Student: Which surface does this 72-residue minibinder cover on its target, an ACT domain-containing protein from Candidatus Micrarchaeota?

Target: MKELLVLAKDRIGLLADLSYALGQENVNIESISADTMGDKAVIHLVVSDEKKGKEILERRGFIVLSSDAMVVKVIDRPGELAKVARTLSDAKVNIKNVQLVTKERNIALYLFRVDNVKKASSLLKGYM

Starting binder: SDEYEEYLEEEKDSPEYKKISGLANYFANNMVKNKKKKPSLEEFKKFLKELVEVAKTGTAKEAMKLLKKLLS

Predicted complex (target, then binder):
């Protein structure tokens, strides 16, 4: 996996702090973006050395998600999460874990851990 | 293009730009892709300064909003 996902409370200077932490130890940032909801952010980083980047960020107290994780936005209504799970199951993608991150209005942000992130991401483009 | 990359290379050790080098690189790479006429170096410097400021003084939500606007 060439992308790191960082879960954080969104705050002033968050992106700059991540960029600085990596730059101080000579890990190059190739790309950076964010998915935000309420006071939470999932920061997407492409870096030159994924293992070193993860170690640096964790040492600085950042939560770095495992490489088998993906972000899914779901309408917060009965049955909607089950539809996502069924889509993955029907395509033979095994779901290891599902964790609620936060809710805002009628949308819930979930972290899914799966055995095939590439396939799951392709199947769930509309939820991401 | 090469002039944007050259400018960023000159500024990489600057305290102001060091913190956001990933955003700056992403911004430079994408400025040319989706525009019929690429901005001048002066325009690029102006847009980059705006991005640096919001990354330092705003939330990730605010920084990403500006980034999308500048790349549209």
């Amino acid at each position: 996996m060439k992308e790191l996902l960082v879960l954080a409370k969104d705050r002033i200077g968050l992106l700059a702090d991540l960029s600085y932490a990596l730059g101080q130890e000579n890990v190059n940032i190739e790309s950076i973006s964010a998915d935000t909801m309420g006071d939470k952010a999932v920061i997407h980083l492409v870096v030159s050395d994924e293992k070193k980047g993860k170690e640096i960020l964790e040492r600085r107290g950042f939560i770095v998600l495992s490489s088998d994780a993906m972000v899914v936005k779901v309408i917060d209504r009965p049955g909607e999460l089950a539809k996502v799970a069924r889509t993955l199951s029907d395509a033979k993608v095994n779901i290891k874990n599902v964790q609620l991150v936060t809710k805002e209005r009628n949308i819930a942000l979930y972290l899914f851990r799966v055995d095939n992130v590439k396939k799951a991401s392709s199947l769930l483009k509309g939820y991401m | 293009s090469d002039e944007y990359e050259e400018y960023l290379e000159e500024e990489k050790d600057s305290p102001e730009y060091k913190k956001i080098s990933g955003l700056a690189n992403y911004f430079a790479n994408n400025m040319v892709k989706n525009k019929k006429k690429k901005p001048s170096l002066e325009e690029f410097k102006k847009f980059l300064k705006e991005l640096v400021e919001v990354a330092k003084t705003g939330t990730a939500k605010e920084a990403m909003k500006l980034l999308k606007k500048l790349l549209s």

Tutor: It covers the target's D10 to G13 loop, the helix carrying L15, A16, S19 and Y20, and the strand around I32. All structures and binding outcomes here are computed, not measured. Each variant is compared with the baseline, the best design so far.

Student: Does K18->Q with T57->I make a stronger or weaker binder?

Tutor: Much weaker, by prediction. Binder K18 and T57 only graze target Q24 and I12, respectively. The variant has no reliable placement, which such light contacts don't explain.

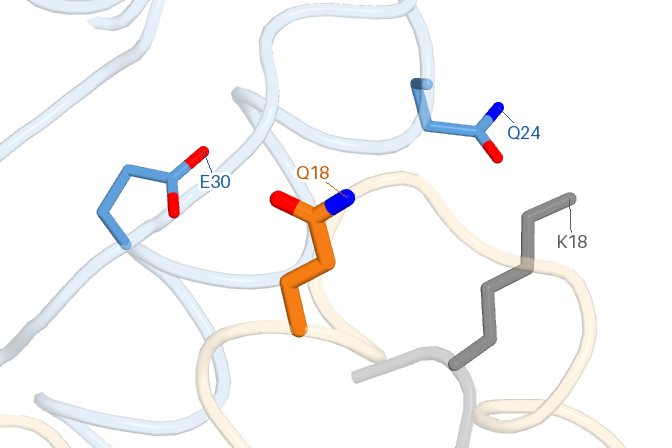
K18->Q, overlaid on the baseline pose near target Q24 and E30, with the old side chain gray, the new orange and target residues blue. Here and below, any dashes link polar atoms that lie close in one sampled model; the text goes by what most predictions agree on, which may be fewer bonds.

Student: Does K56->G help it stick?

Tutor: No, predicted binding worsens. Either residue just brushes target I12, G13 and A16. Glycine's flexibility may loosen the binder's third helix.

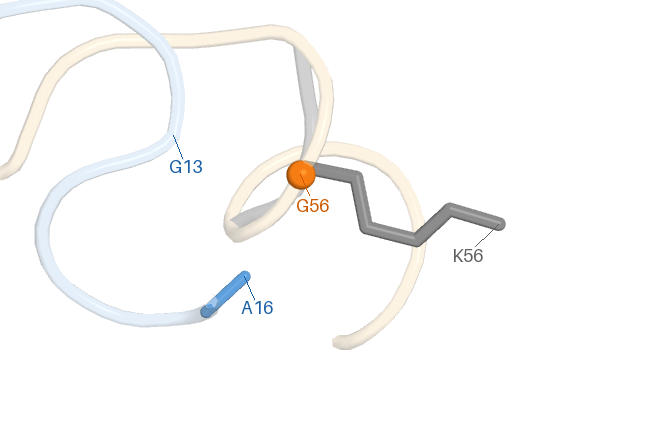
K56->G beside target G13 and A16.

Student: Where does N25->R with A63->Q stand?

Tutor: Far behind in the prediction, with no dependable pose. Binder N25 originally skims target I29, and A63 skims L15. Longer side chains might crowd the interface, but either could be responsible.

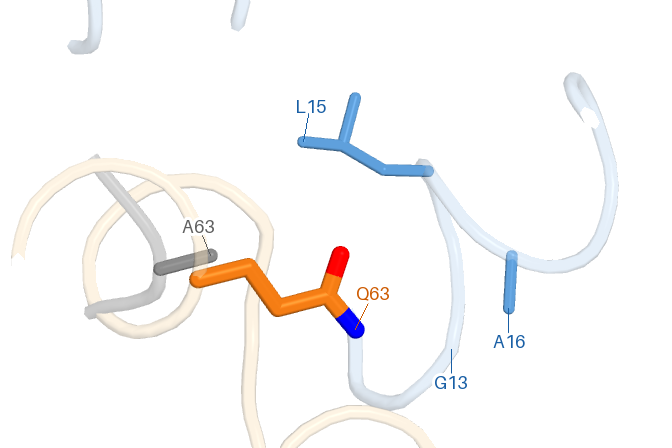
A63->Q near target G13, L15 and A16.

Student: Do A60->Q and M64->Y damage binding?

Tutor: They do, severely, in the prediction, and the pose becomes uncertain. In the baseline's fourth helix, A60 rests on target L15 and hydrogen-bonds to D10 through its backbone, while M64 lies against target S33 and A34. Larger, more polar replacements may fit poorly there.

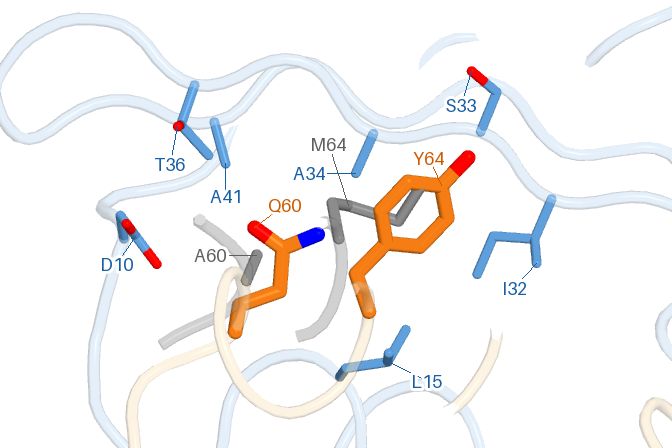
A60->Q and M64->Y among target D10, L15, I32, S33, A34 and T36.

Student: Is G58->E with A60->N stronger or weaker?

Tutor: It is predicted to be much weaker, with no trustworthy placement. Both alter the stretch gripping the target's loop, where binder G58 bonds backbone to backbone with G13 and A60 bonds to D10. Their effects can't be separated.

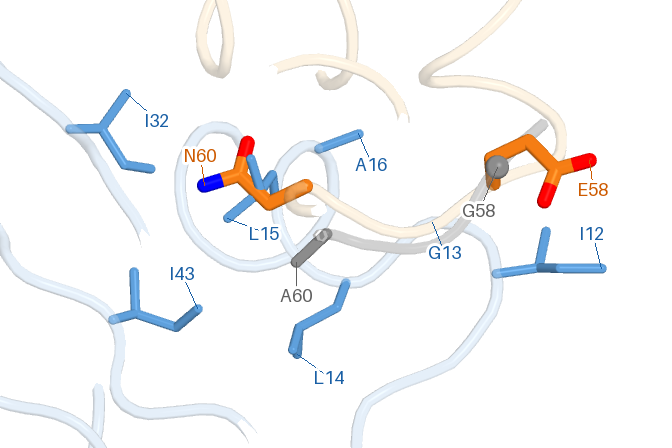
G58->E and A60->N, overlaid on the baseline pose near target I12, G13, L15 and I43.

Student: Do N30->K and L67->F improve binding?

Tutor: Yes, predicted binding improves, and this becomes the baseline. Binder position 30 makes no lasting target contact either way. Neither does L67, but F67 reaches target L15. An aromatic ring covering that leucine plausibly helps, though neither substitution is tested alone.

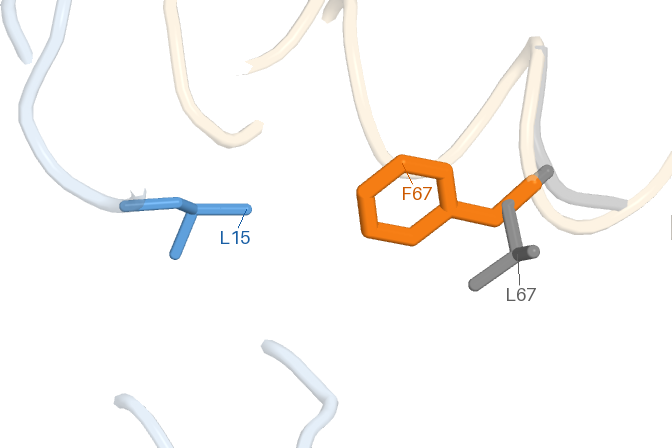
L67->F beside target L15.

Student: Where does L23->W with A55->S rank?

Tutor: Behind the new baseline, as computed. In the binder's second helix, W23 keeps leucine's contacts with target L15, S19 and I32 but loses I29, and its side chain replaces the backbone in bonding to S19. Binder S55 presses more closely on target L15 and A16. The bulky ring or the serine hydroxyl may suit this greasy patch poorly.

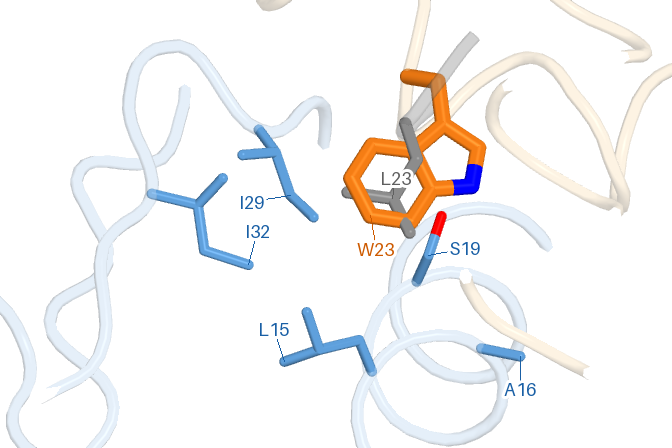
L23->W among target L15, A16, S19, I29 and I32.

Student: Does G58->K hurt?

Tutor: It does, in the prediction, although the backbone bond to target G13 survives. This binder loop may need a bend that glycine adopts most easily.

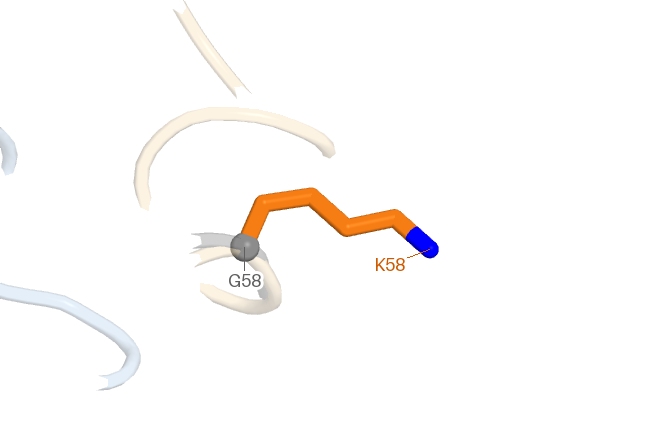
G58->K, with no target residue close enough to draw.

Student: Is A28->V stronger or weaker?

Tutor: Stronger, by prediction, so it joins the baseline. Neither residue steadily touches the target. Yet the backbones of binder K19 and I20 gain hydrogen bonds to target S19, and K19 also bonds to Y20's backbone, while some packing on target L15, A16 and A34 is lost. Valine may act indirectly, by adjusting how the second helix sits.

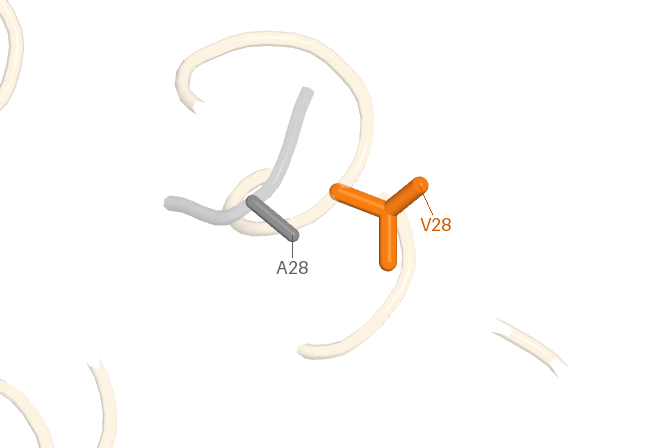
A28->V, with no target residue within drawing range.

Student: Do G58->H and K61->R help it stick?

Tutor: No, modelled binding declines. Binder H58 still bonds to target G13, and R61 keeps lysine's backbone bond to D10 and contact with T36. Binder A63 and M64 slip off target L15 and S33, respectively. Losing glycine may matter, but arginine's share is unknown.

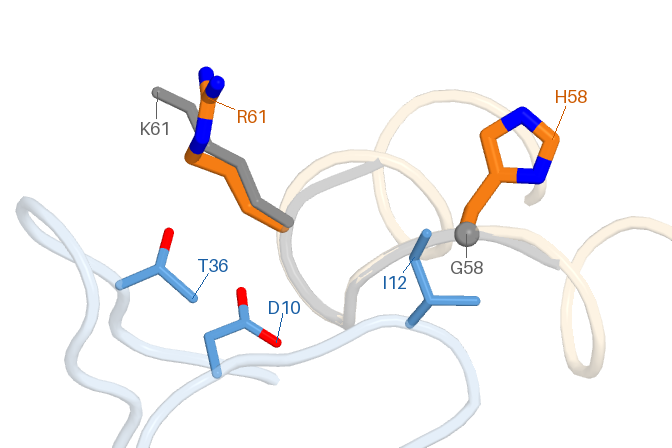
G58->H and K61->R near target D10, I12 and T36.

Student: Where does G58->M stand?

Tutor: Far behind, as predicted binding goes. Where glycine bonds to target G13, methionine yields no credible pose. That fits a loop that needs glycine's backbone freedom.

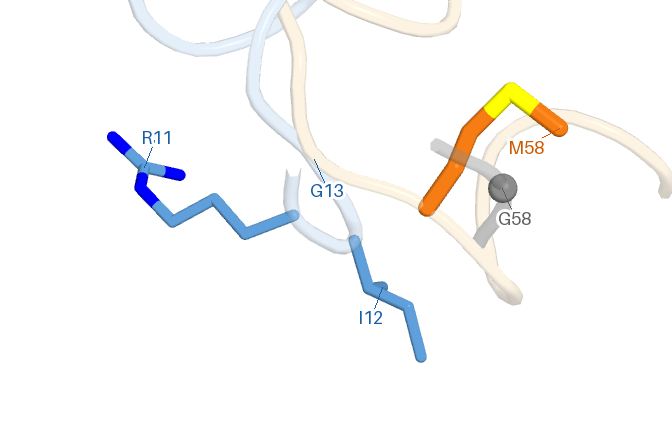
G58->M, overlaid on the baseline pose near target R11, I12 and G13.

Student: Does A60->I damage binding?

Tutor: It doesn't; predicted binding holds steady, and alanine stays. Isoleucine keeps the backbone bond to target D10 and extends the packing from L15 to D10, L14 and I43. Meanwhile binder L23, T59 and A63 lose contact with target I32, I12 and L15, respectively, perhaps cancelling the gain.

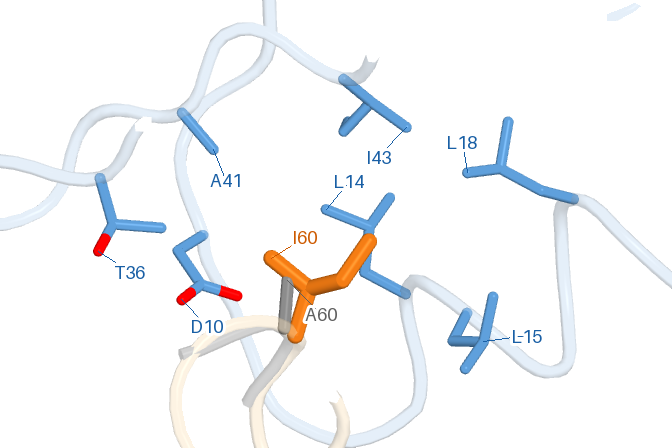
A60->I among target D10, L14, L15 and I43.

Student: Is G22->D stronger or weaker?

Tutor: Much weaker, in the prediction. Binder G22 makes backbone hydrogen bonds with target S19 and I29. Aspartate loses them and leans on target N28, while binder I20 and L23 lose their bonds to S19. Having no side chain probably lets the second helix approach closely.

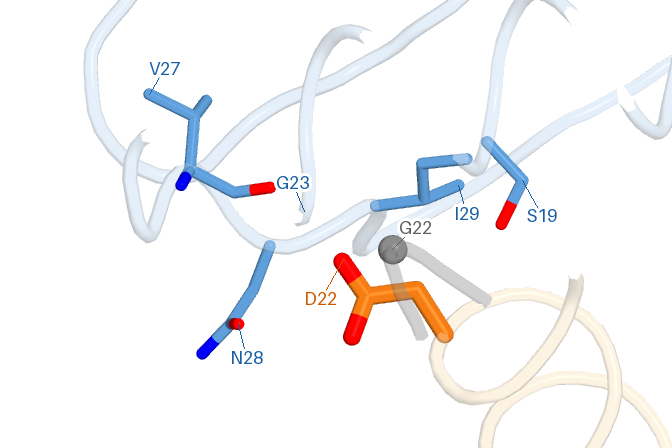
G22->D near target S19, G23, N28 and I29.

Student: Does G22->W with M64->I improve things?

Tutor: No, computed binding falls sharply. Binder W22 bonds to target G23's backbone and lies against G23 and N28, but glycine's bonds to S19 and I29 vanish. Binder I64 trades target I32 for A34. The tryptophan probably obstructs close approach too, though isoleucine may contribute.

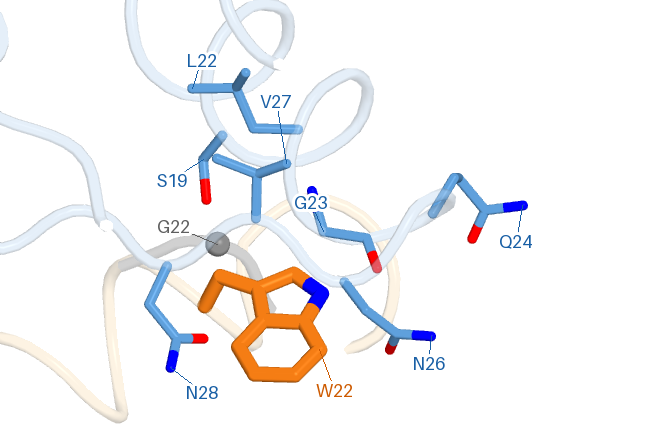
G22->W near target S19, G23, Q24 and N28.

Student: Where do K19->E and I20->F leave the design?

Tutor: Behind, by prediction. Binder E19 retains lysine's contacts with target S19 and Y20, but F20 loses the backbone bond to S19. That loss may matter, as may placing glutamate near target D17.

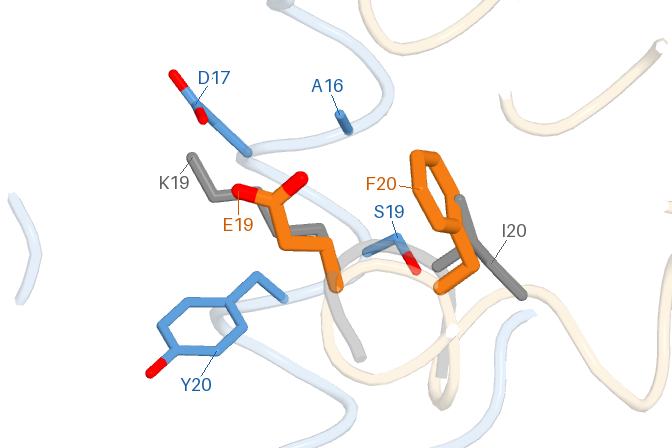
K19->E and I20->F near target A16, D17, S19 and Y20.

Student: Does G58->D hurt?

Tutor: It does, with a large predicted loss. The bond to target G13 persists, but binder G22 loses its backbone-to-backbone bonds with target S19 and I29. A change in this loop seems able to shift the other side of the interface.

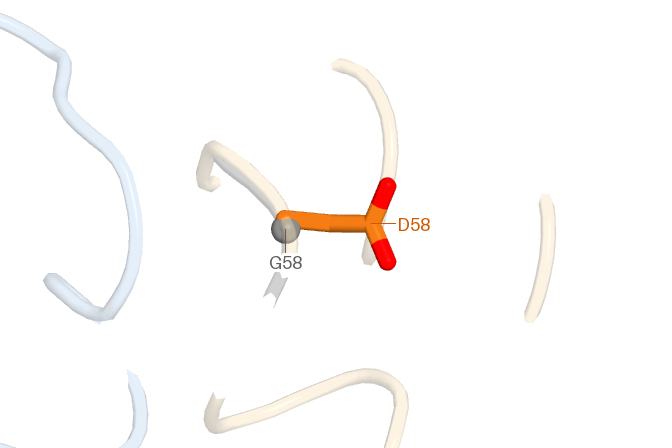
G58->D, with no target residue near enough to show.

Student: Is K56->L stronger or weaker?

Tutor: Neither; it is predicted to bind equivalently, so lysine stays. Leucine turns a glancing contact with target A16 into firmer packing, while binder K19 loses its bond to target S19. The positive charge at 56 appears dispensable.

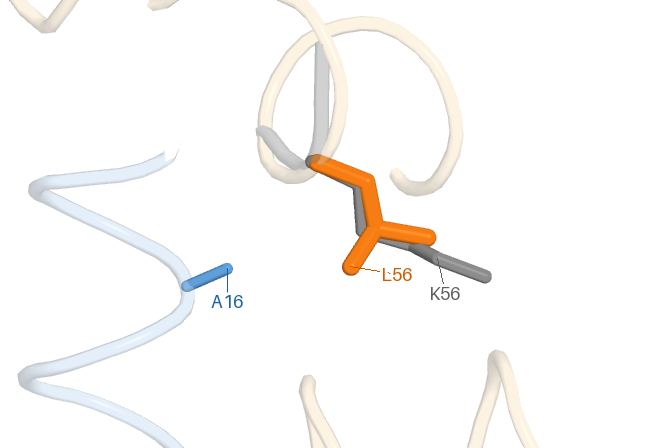
K56->L beside target A16.

Student: Do K56->Y and T57->V help it stick?

Tutor: No, expected binding drops steeply. Both binder positions still only brush the target around I12. Farther away, binder I20 and G22 lose backbone bonds to target S19, and G22 to I29 too. The local contacts don't explain that shift.

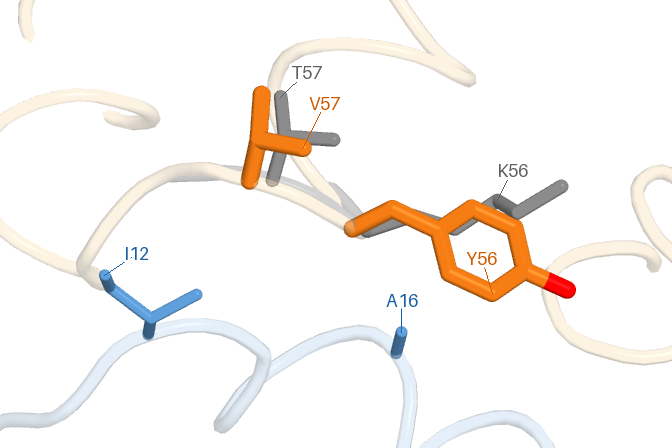
K56->Y and T57->V near target I12 and A16.

Student: Which design is best overall?

Tutor: The one carrying A28->V, N30->K and L67->F. It is predicted to bind far better than the start, with a confidently modelled interface.

Final binder: SDEYEEYLEEEKDSPEYKKISGLANYFVNKMVKNKKKKPSLEEFKKFLKELVEVAKTGTAKEAMKLFKKLLS

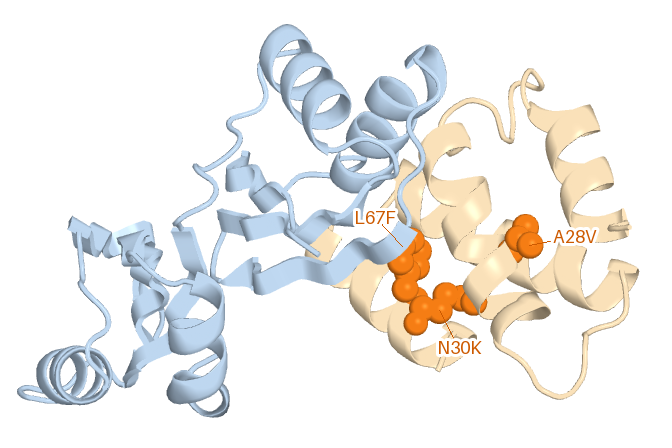
The final complex, with the target pale blue, the binder pale orange and the substituted side chains as orange spheres.

Student: What does this target want from a binder?

Tutor: The predictions favor close backbone contact on either side of a hydrophobic patch. On one side, binder K19, I20, G22 and L23 hydrogen-bond to target S19, with G22 also reaching I29. On the other, binder G58 bonds to target G13, T59 rests on the loop, and the A60 and K61 backbones bond to D10.

Between them, the predictions favor nonpolar side chains around target L15 and I32: binder L23, A60, A63, M64 and F67, with aromatic Y26 over target S31 and I32. Valine is preferred to alanine at binder position 28, away from the interface. Isoleucine at 60 and leucine at 56 are tolerated without gain.

Avoid glycine at 56, and treat larger polar residues at 60, 63 and 64 cautiously, although those appear only in paired substitutions. Above all, keep glycine at binder positions 22 and 58, where every variant with a replacement is predicted to bind worse.